# Nanobody replacements against a DUF1697 domain-containing protein

The target is a DUF1697 domain-containing protein from the Terrabacteria group.

Target sequence: MLYIAFLRGMNVPGRSVKMEYLRSVFADMGFSSVRSYIQSGNVFFESDEDDRAVLSDIISSRLRETLGYEVAVCLRTVPELEALVALDPFKGVTVTDDMRCCVVFATERIDPALELPMISPKKDMEIIRANPYEAFVVWYLINGKAPAAKGFQESVLGRDATTRYFHTVVKILDAAKKGAV

Starting nanobody, numbered sequentially along the chain: QVQLVESGGGSVQAGGSLRLSCAASGQTSFIYQMGWFRQAPGKEREGVAALRRRGTKTYYADSVKGRFTVSLDNAKNTVYLQMNSLKPEDTALYYCAATTMVLSLSLKAEDWQYWGQGTQVTVSA

Here is the predicted structure of the unmutated complex.
């Protein structure tokens, strides 16, 4: 099974890691076909382990041991990302230069009782749709500044959740599938 | 570091049964797979049975399918090999093995990191 690991916090100041080294850490865990996409911590690997909690715990523990800091791990498969993209989750949103369409990958089940759409108190982000483990969020630039995931987004969707721009998720999926042949 | 100690070997007549045990100690929380290998005199070590520590996945050598059963007691960190319908060809030194690497179930010795000292099984005709 081909997995995509979304690693949280890989491009923050003081915590950079070369993608070649990151790939070697995954290979040293025994994973096969290890690849990566861009520097934001998107790692592709194959395993016949189908328990996500087992994989996430192993990966996070080994990364902590090797890198010296905690790394939250969100795992998805190619079919799961295909289904997510096929939802067309931002259909009906007229995207302007002041907007960024984001996917938030949660590590815990998102509260099914959330009333959506939900706009933040600062009106700088809006959760428009949610699955059990993904939320679709529009970020609004205020004075040219994108909002931070810390604060409102983390309070609703979890501290260990990992955000990617939707167009980046599409590119990640395409890159993963090119190696699957 | 993981230490593995086998027990339960012995002598039995063909058609008999034995149960091997292997207790794991040390950094056992990182163990991903456990299994059994055997080595007859003058032969290379060969894989017998393996299991995932979590879940139900097992793998057996064709020569032992239907006769041997591997199982795990997670509370005791102990893997077992139930050997039924034993044949003289099953005579060997039996080794417990473990790995912390996230690999496909394999009976290739190079995929395994930790090894016990072995327990002798002798099957008389």
């Amino acid at each position: 099974m081909l997995y995509i690991a979304f690693l949280r916090g890989m491009n923050v100041p003081g915590r950079s890691v070369k993608m070649e080294y990151l790939r070697s850490v995954f290979a040293d865990m025994g994973f096969s076909s290890v690849r990566s996409y861009i520097q934001s911590g998107n790692v592709f690997f194959e395993s016949d382990e189908d328990d996500r909690a087992v994989l996430s715990d192993i990966i996070s523990s080994r990364l902590r041991e090797t890198l010296g800091y905690e790394v939250a791990v969100c795992l998805r498969t190619v079919p799961e990302l295909e289904a997510l993209v096929a939802l067309d989750p931002f259909k009906g949103v007229t995207v302007t230069d002041d907007m960024r369409c984001c996917v938030v990958f949660a590590t815990e089940r998102i509260d099914p009782a959330l009333e959506l759409p939900m706009i933040s108190p600062k009106k700088d982000m809006e959760i428009i749709r949610a699955n059990p483990y993904e939320a679709f969020v529009v970020w609004y630039l205020i004075n040219g500044k994108a909002p931070a995931a810390k604060g409102f987004q983390e309070s609703v969707l979890g501290r260990d959740a990992t955000t990617r721009y939707f167009h980046t998720v599409v590119k990640i999926l395409d890159a993963a599938k090119k190696g699957a042949v | 570091q993981v230490q593995l100690v086998e027990s339960g070997g012995g002598s039995v007549q063909a058609g008999g049964s034995l149960r091997l045990s292997c207790a794991a100690s040390g950094q056992t929380s990182f163990i991903y797979q456990m299994g059994w290998f055997r080595q007859a005199p003058g032969k290379e070590r060969e894989g017998v049975a393996a299991l995932r520590r979590r879940g139900t996945k097992t793998y057996y050598a064709d020569s032992v399918k239907g006769r041997f059963t591997v199982s795990l007691d997670n509370a005791k960190n102990t893997v077992y090999l139930q050997m039924n319908s034993l044949k003289p060809e099953d005579t060997a030194l039996y080794y417990c093995a473990a790995t912390t690497m996230v690999l496909s179930l394999s009976l290739k010795a190079e995929d395994w990191q930790y090894w016990g000292q072995g327990t002798q099984v002798t099957v008389s005709a």

All structures and outcomes here are model predictions, and none has been tested experimentally.

## Round 1: F30→R

Binder F30, in CDR1, rests against the target's helical S61. With F30→R, the complex is predicted to be more stable, and this variant becomes the baseline.

R30 forms a salt bridge with target E65 and a backbone-mediated hydrogen bond with target R62. These links probably outweigh the like charge of R62 and the loss of binder M101's contact with target M29.

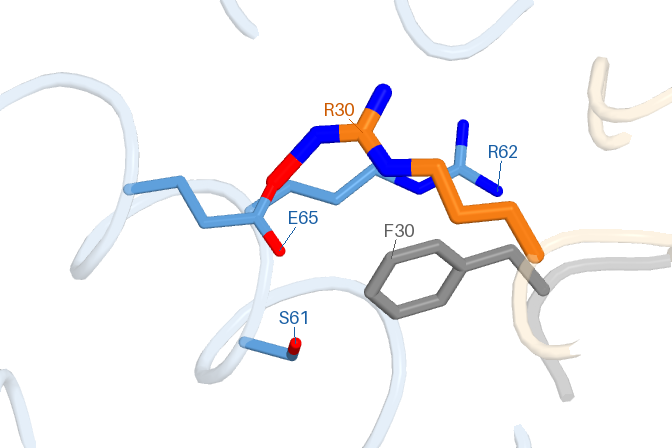
F30→R, with the old side chain in gray, the new one in orange and target S61, R62 and E65 in blue. Here and below, any dashes link polar atoms that lie close in one sampled model; only those that persist from model to model count as bonds in the text.

## Round 2: Y32→A

Binder Y32, also in CDR1, hydrogen-bonds to target E49 and lies against target I58. The interface with Y32→A is likely far worse than the baseline's, so tyrosine stays.

The model finds no reliable binding arrangement. A methyl group probably cannot stand in for either the ring's packing or the hydroxyl's bond.

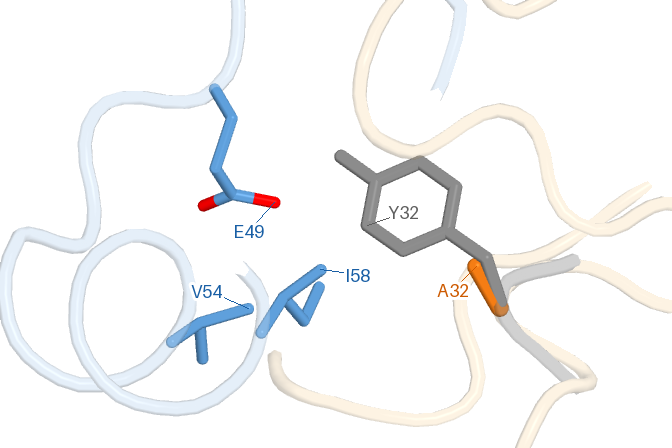
Y32→A laid onto the earlier design's pose, with target E49, V54 and I58.

## Round 3: R54→V

In CDR2, binder R54 touches target V54 and forms a salt bridge with target D57. Built from the baseline, R54→V is predicted to be a much weaker binder and is dropped.

Its placement on the target is uncertain. A branched, wholly nonpolar side chain may suit this spot beside an acid poorly, but the contacts do not explain so large a drop.

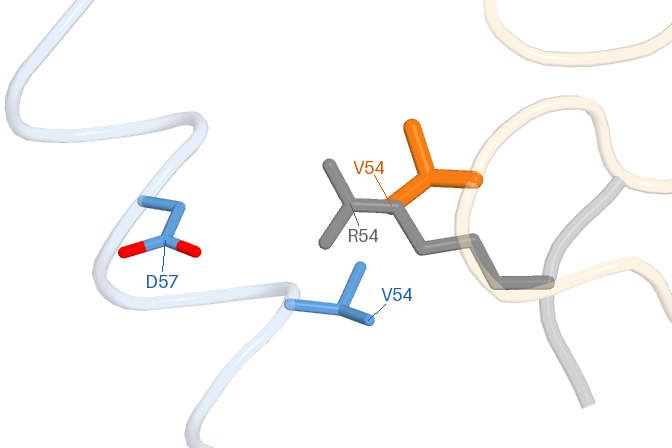
R54→V, shown with target V54 and D57.

## Round 4: L103→F

Binder L103, in CDR3, sits against G30 in a target loop. With L103→F, the modelled complex is far less stable, and the baseline stands.

No convincing pose emerges. The rigid ring may be hard to fit against the loop, though there are no dependable contacts to confirm this.

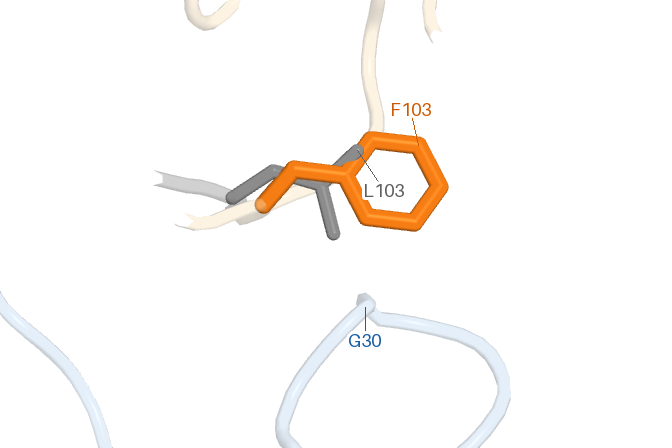
L103→F, shown with target G30.

## Round 5: R30→L

Binder R30 holds the salt bridge to target E65 and the backbone-mediated bond with target R62. R30→L likely gives a far worse interface than the baseline, so arginine is retained.

The model cannot place this variant with confidence. Leucine cannot pair with E65, yet the starting phenylalanine docks without that bridge, so side-chain shape may matter along with charge.

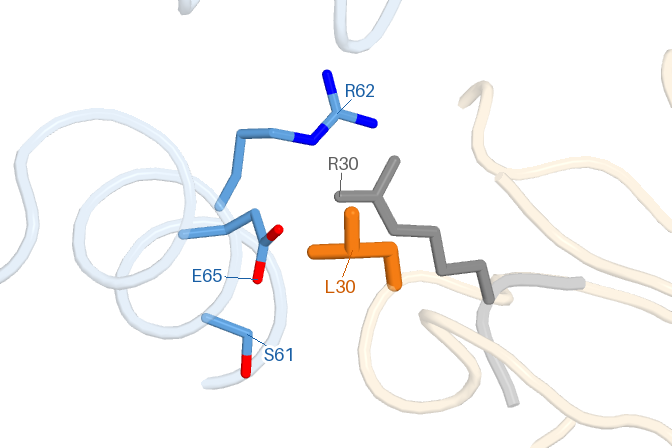
R30→L, shown with target S61, R62 and E65.

## Round 6: Y32→M

Binder Y32 links the acidic E49 and the nonpolar I58 of the target. The Y32→M variant is expected to bind much more weakly than the baseline and is set aside.

It has no trustworthy pose. Methionine offers nonpolar bulk without a flat ring or a hydrogen-bond donor, which suggests that bulk alone is insufficient.

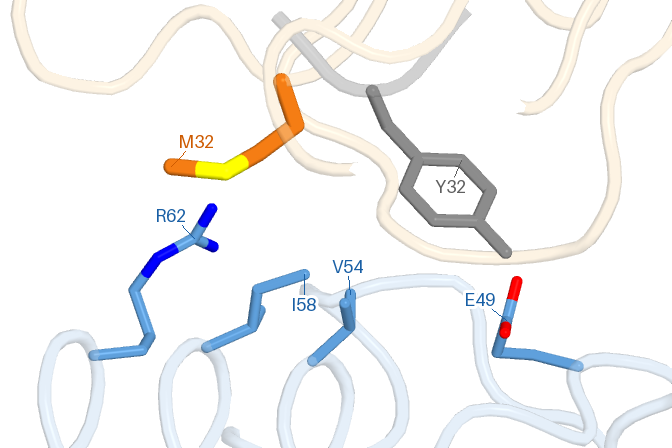
Y32→M, shown with target E49, V54, I58 and R62.

## Round 7: Y32→G

This replacement removes the binder side chain that meets target E49 and I58. With Y32→G, the complex is predicted to be far less stable, and the baseline is unchanged.

Again the docking is unresolved. Glycine gives up both of tyrosine's roles and may also loosen CDR1.

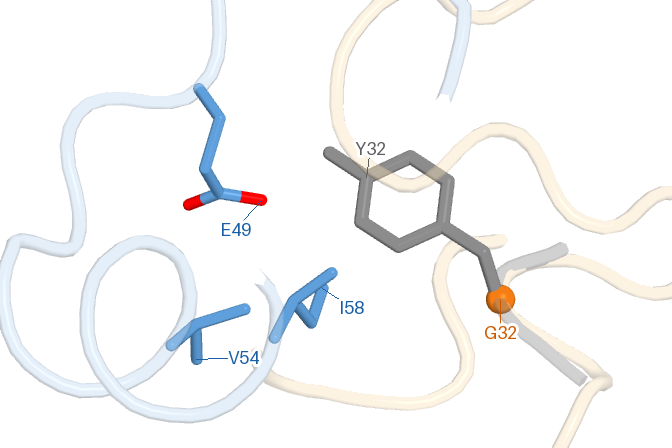
Y32→G laid onto the earlier design's pose, with target E49, V54 and I58.

## Round 8: R54→G

Binder R54 reaches V54 and D57 on the target helix. The interface with R54→G is likely worse than the baseline's, and the replacement is not kept.

Binder G54 makes no lasting contact with the target, which plausibly accounts for the loss. The penalty is smaller than with valine, so an ill-suited side chain may cost more here than none at all.

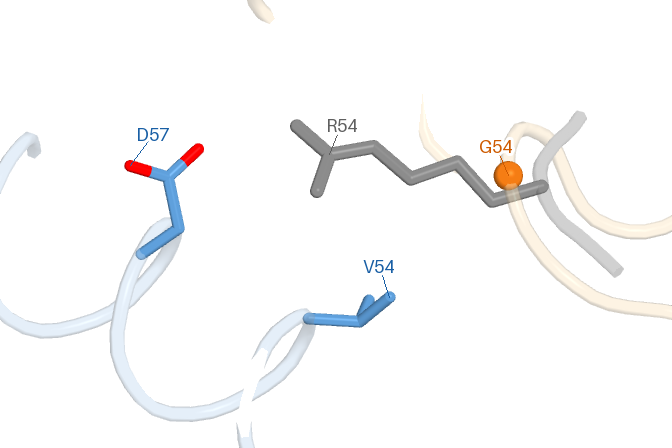
R54→G, shown with target V54 and D57.

## Round 9: M101→W

In CDR3, binder M101 leans on target G30. Relative to the baseline, M101→W is computed to be a much weaker binder, so methionine stays.

W101 touches target M29 as well as G30, but the surrounding contacts shift. Binder R52 trades target D48 for D51, binder Y32 gains target V54, and binder S104 meets target D48. Meanwhile, binder R54 loses target V54 and binder V102 loses target I58. The large ring may pry the binder away from its packing on the helix.

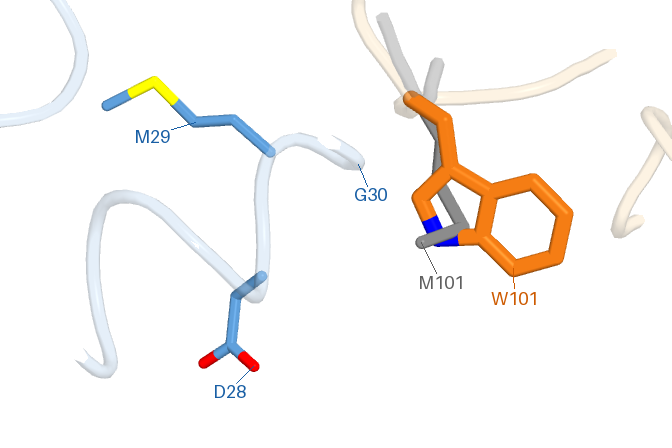
M101→W, shown with target D28, M29 and G30.

## Round 10: Y32→R

Binder Y32 donates a hydrogen bond to target E49 while covering target I58. With Y32→R, the predicted complex is far less stable, and the baseline holds.

No well-defined pose is found, although arginine could in principle pair with E49. Taken with alanine, methionine and glycine, this suggests a need for tyrosine's combination of rigid ring and polar tip.

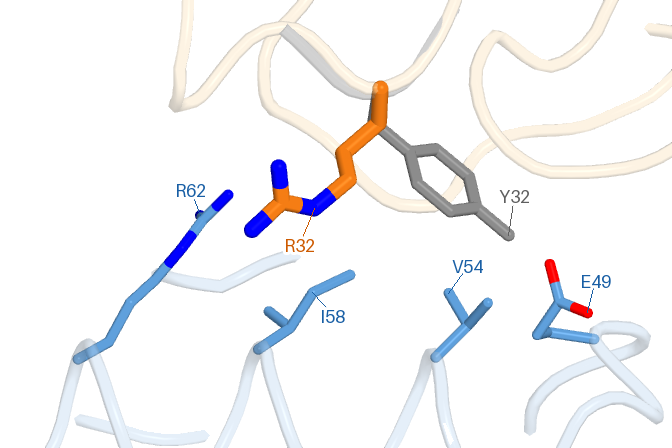
Y32→R laid onto the earlier design's pose, with target E49, V54, I58 and R62.

## Round 11: L103→R

Binder L103 contacts only G30 of the target. The interface with L103→R is likely better than the baseline's, and the replacement is carried forward alongside R30.

R103 merely grazes target D48 and E49. Elsewhere, binder Y32 gains target V54, binder R54 gains target I58, and binder R52 moves its salt bridge from target D48 to D51. Attraction to the acidic loop at a distance, or better seating on the helix, may explain the gain.

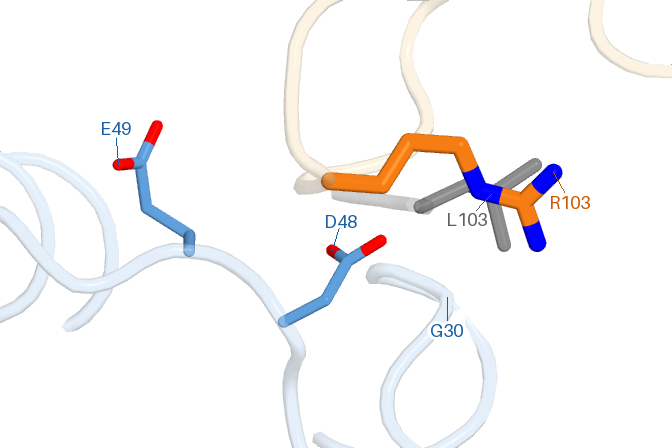
L103→R, shown with target G30, D48 and E49.

## Round 12: M101→L

In the new baseline, binder M101 still rests on target G30. The M101→L variant is predicted to bind about as strongly and is not adopted.

L101 keeps the same contact. A medium-sized nonpolar side chain seems sufficient here, whereas tryptophan is probably too bulky.

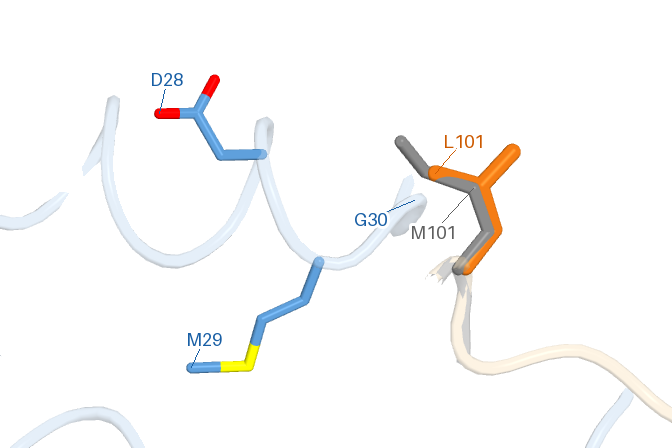
M101→L, shown with target D28, M29 and G30.

## Round 13: R54→T

Binder R54 now lies along target V54 and I58 and bridges to target D57. With R54→T, the complex is expected to be about as stable as before, so the baseline keeps arginine.

T54 retains only target V54. Binder R52 switches from target D51 back to D48, binder K57 bonds to the backbone of that same D48, and binder M101 regains target M29. Binder Y32 loses target V54, and binder S104 loses its backbone bond with target D48.

These exchanges may cancel out, making the D57 bridge dispensable. Threonine's hydroxyl could explain why it fares better than the similarly shaped valine, but the two are tried on different baselines.

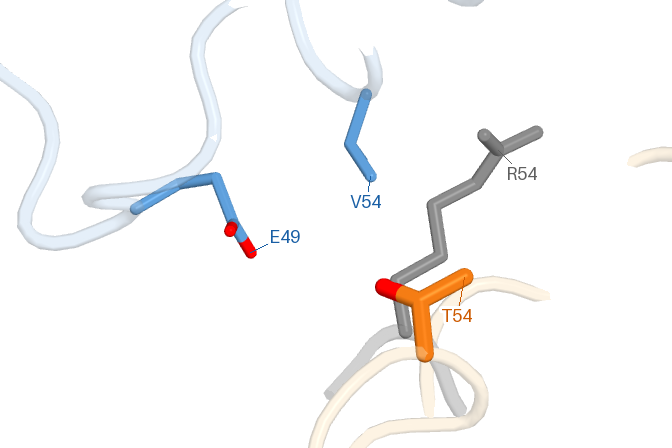
R54→T with the old binder laid onto the new pose, shown with target E49 and V54.

## Round 14: G55→R

Binder G55, in CDR2, has no persistent contact with the target. G55→R likely gives a better interface than the baseline and is carried forward with R30 and R103.

R55 forms a salt bridge with target D51 and lies against target D51, A53 and V54. Arginine probably suits this junction of loop and helix because its stem covers nonpolar surface while its tip meets an acid.

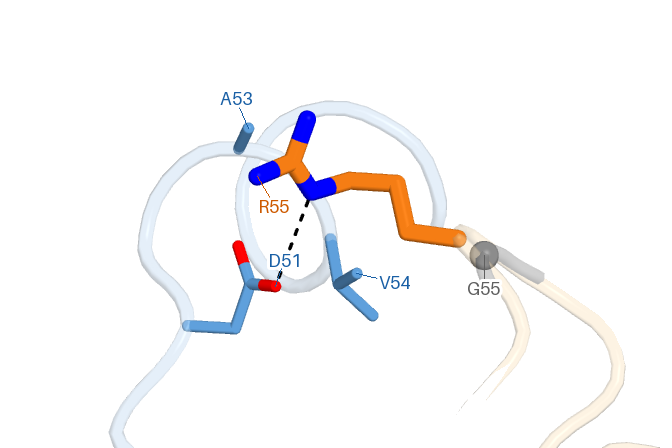
G55→R, shown with target D51, A53 and V54.

## Round 15: R103→T

Binder R103 only brushes target D48 and E49. Built from the baseline, R103→T is predicted to be the weaker binder and is discarded.

T103 makes only glancing contact with target G30, D48 and E49, so direct contacts explain little. The result fits the idea that positive charge near the acidic loop helps even without a salt bridge.

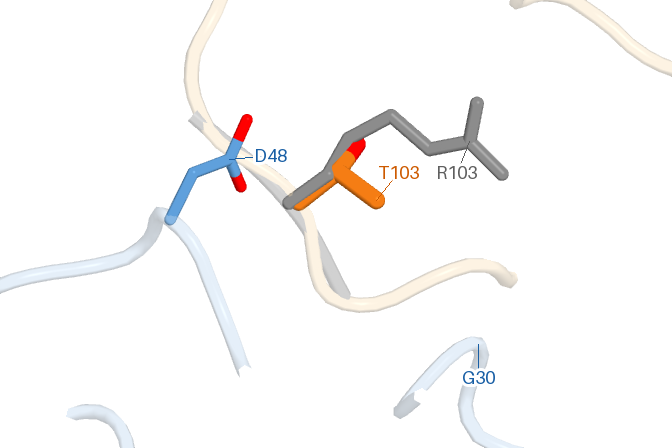
R103→T, shown with target G30 and D48.

## Round 16: S104→K

Binder S104, in CDR3, sits against target D48, with both a backbone and a side-chain hydrogen bond. With S104→K, the modelled complex is about as stable as before, and serine stays.

K104 preserves the packing and the backbone bond, but loses the side-chain bond and forms no salt bridge. The added charge may simply offset the missing hydroxyl.

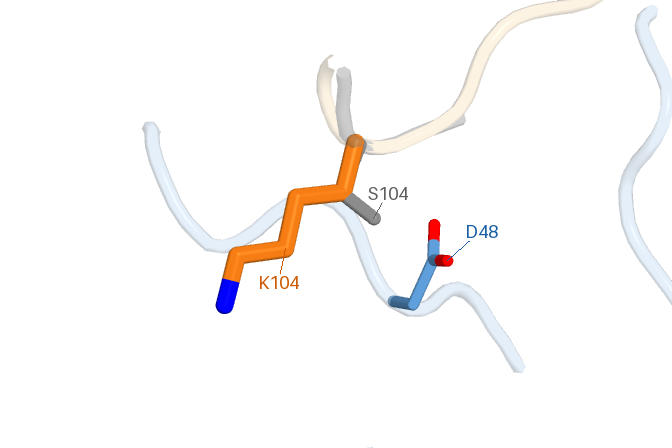
S104→K, shown with target D48.

## Round 17: R52→H

In CDR2, binder R52 forms salt bridges with target E49 and D51 and presses against target D51 and V54. The interface with R52→H is likely far worse than the baseline's, so arginine remains.

H52 manages only a hydrogen bond to target E49. Binder R55 gains a bridge to that acid but loses target A53, while binder R54 and R30 lose their packing on target V54 and R62, respectively. Histidine, shorter and mostly uncharged, probably cannot span the acids, and the disturbance appears to spread along the helix.

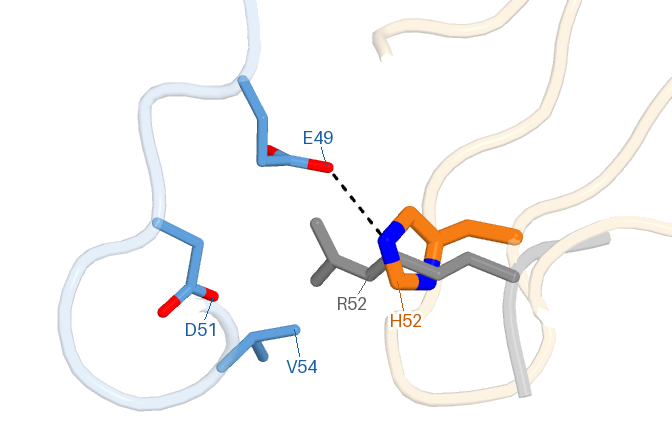
R52→H, shown with target E49, D51 and V54.

## The resulting design

The best design overall is the baseline from round 14, carrying F30→R + G55→R + L103→R. It is predicted to bind far better than the starting nanobody, with a confidently modelled interface.

Final sequence: QVQLVESGGGSVQAGGSLRLSCAASGQTSRIYQMGWFRQAPGKEREGVAALRRRRTKTYYADSVKGRFTVSLDNAKNTVYLQMNSLKPEDTALYYCAATTMVRSLSLKAEDWQYWGQGTQVTVSA

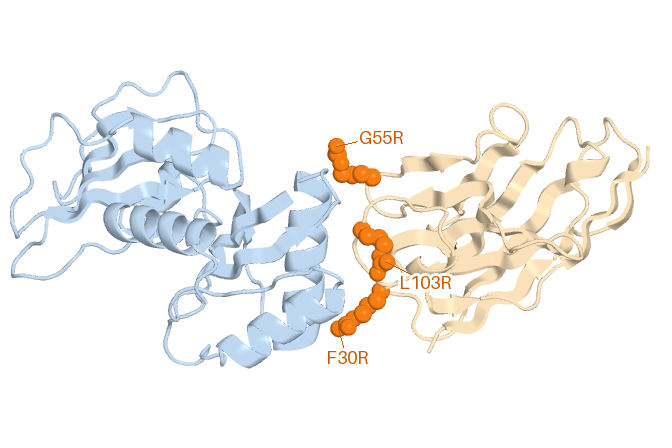
The whole final complex, with the target in pale blue, the binder in pale orange and the side chains that differ from the start as orange spheres.

## What this target wants from a binder

The predictions favor positive charge placed toward the target's acids. Binder R52 pairs with target E49 and D51, binder R55 with target D51, and binder R30 with target E65. Arginine is also preferred at binder position 103, near the acidic loop. Charge does not help everywhere: lysine brings no gain at binder 104, where serine already bonds to target D48.

The models also favor keeping binder Y32, which bonds to target E49 and packs against the helix. Binder 101 suits methionine or leucine against target G30, and binder 54 accepts arginine or threonine against target V54. Binder T100 and V102 make backbone-mediated bonds with target R62 and M29, respectively, and V102 also packs against target M29, F31 and I58. Neither is varied, so their tolerance is unknown.

On the binder, the predictions argue against alanine, glycine, methionine or arginine at 32, leucine at 30, histidine at 52, and valine or glycine at 54. They also disfavor threonine at 103 and bulky rings beside target G30, namely tryptophan at binder 101 and phenylalanine at binder 103.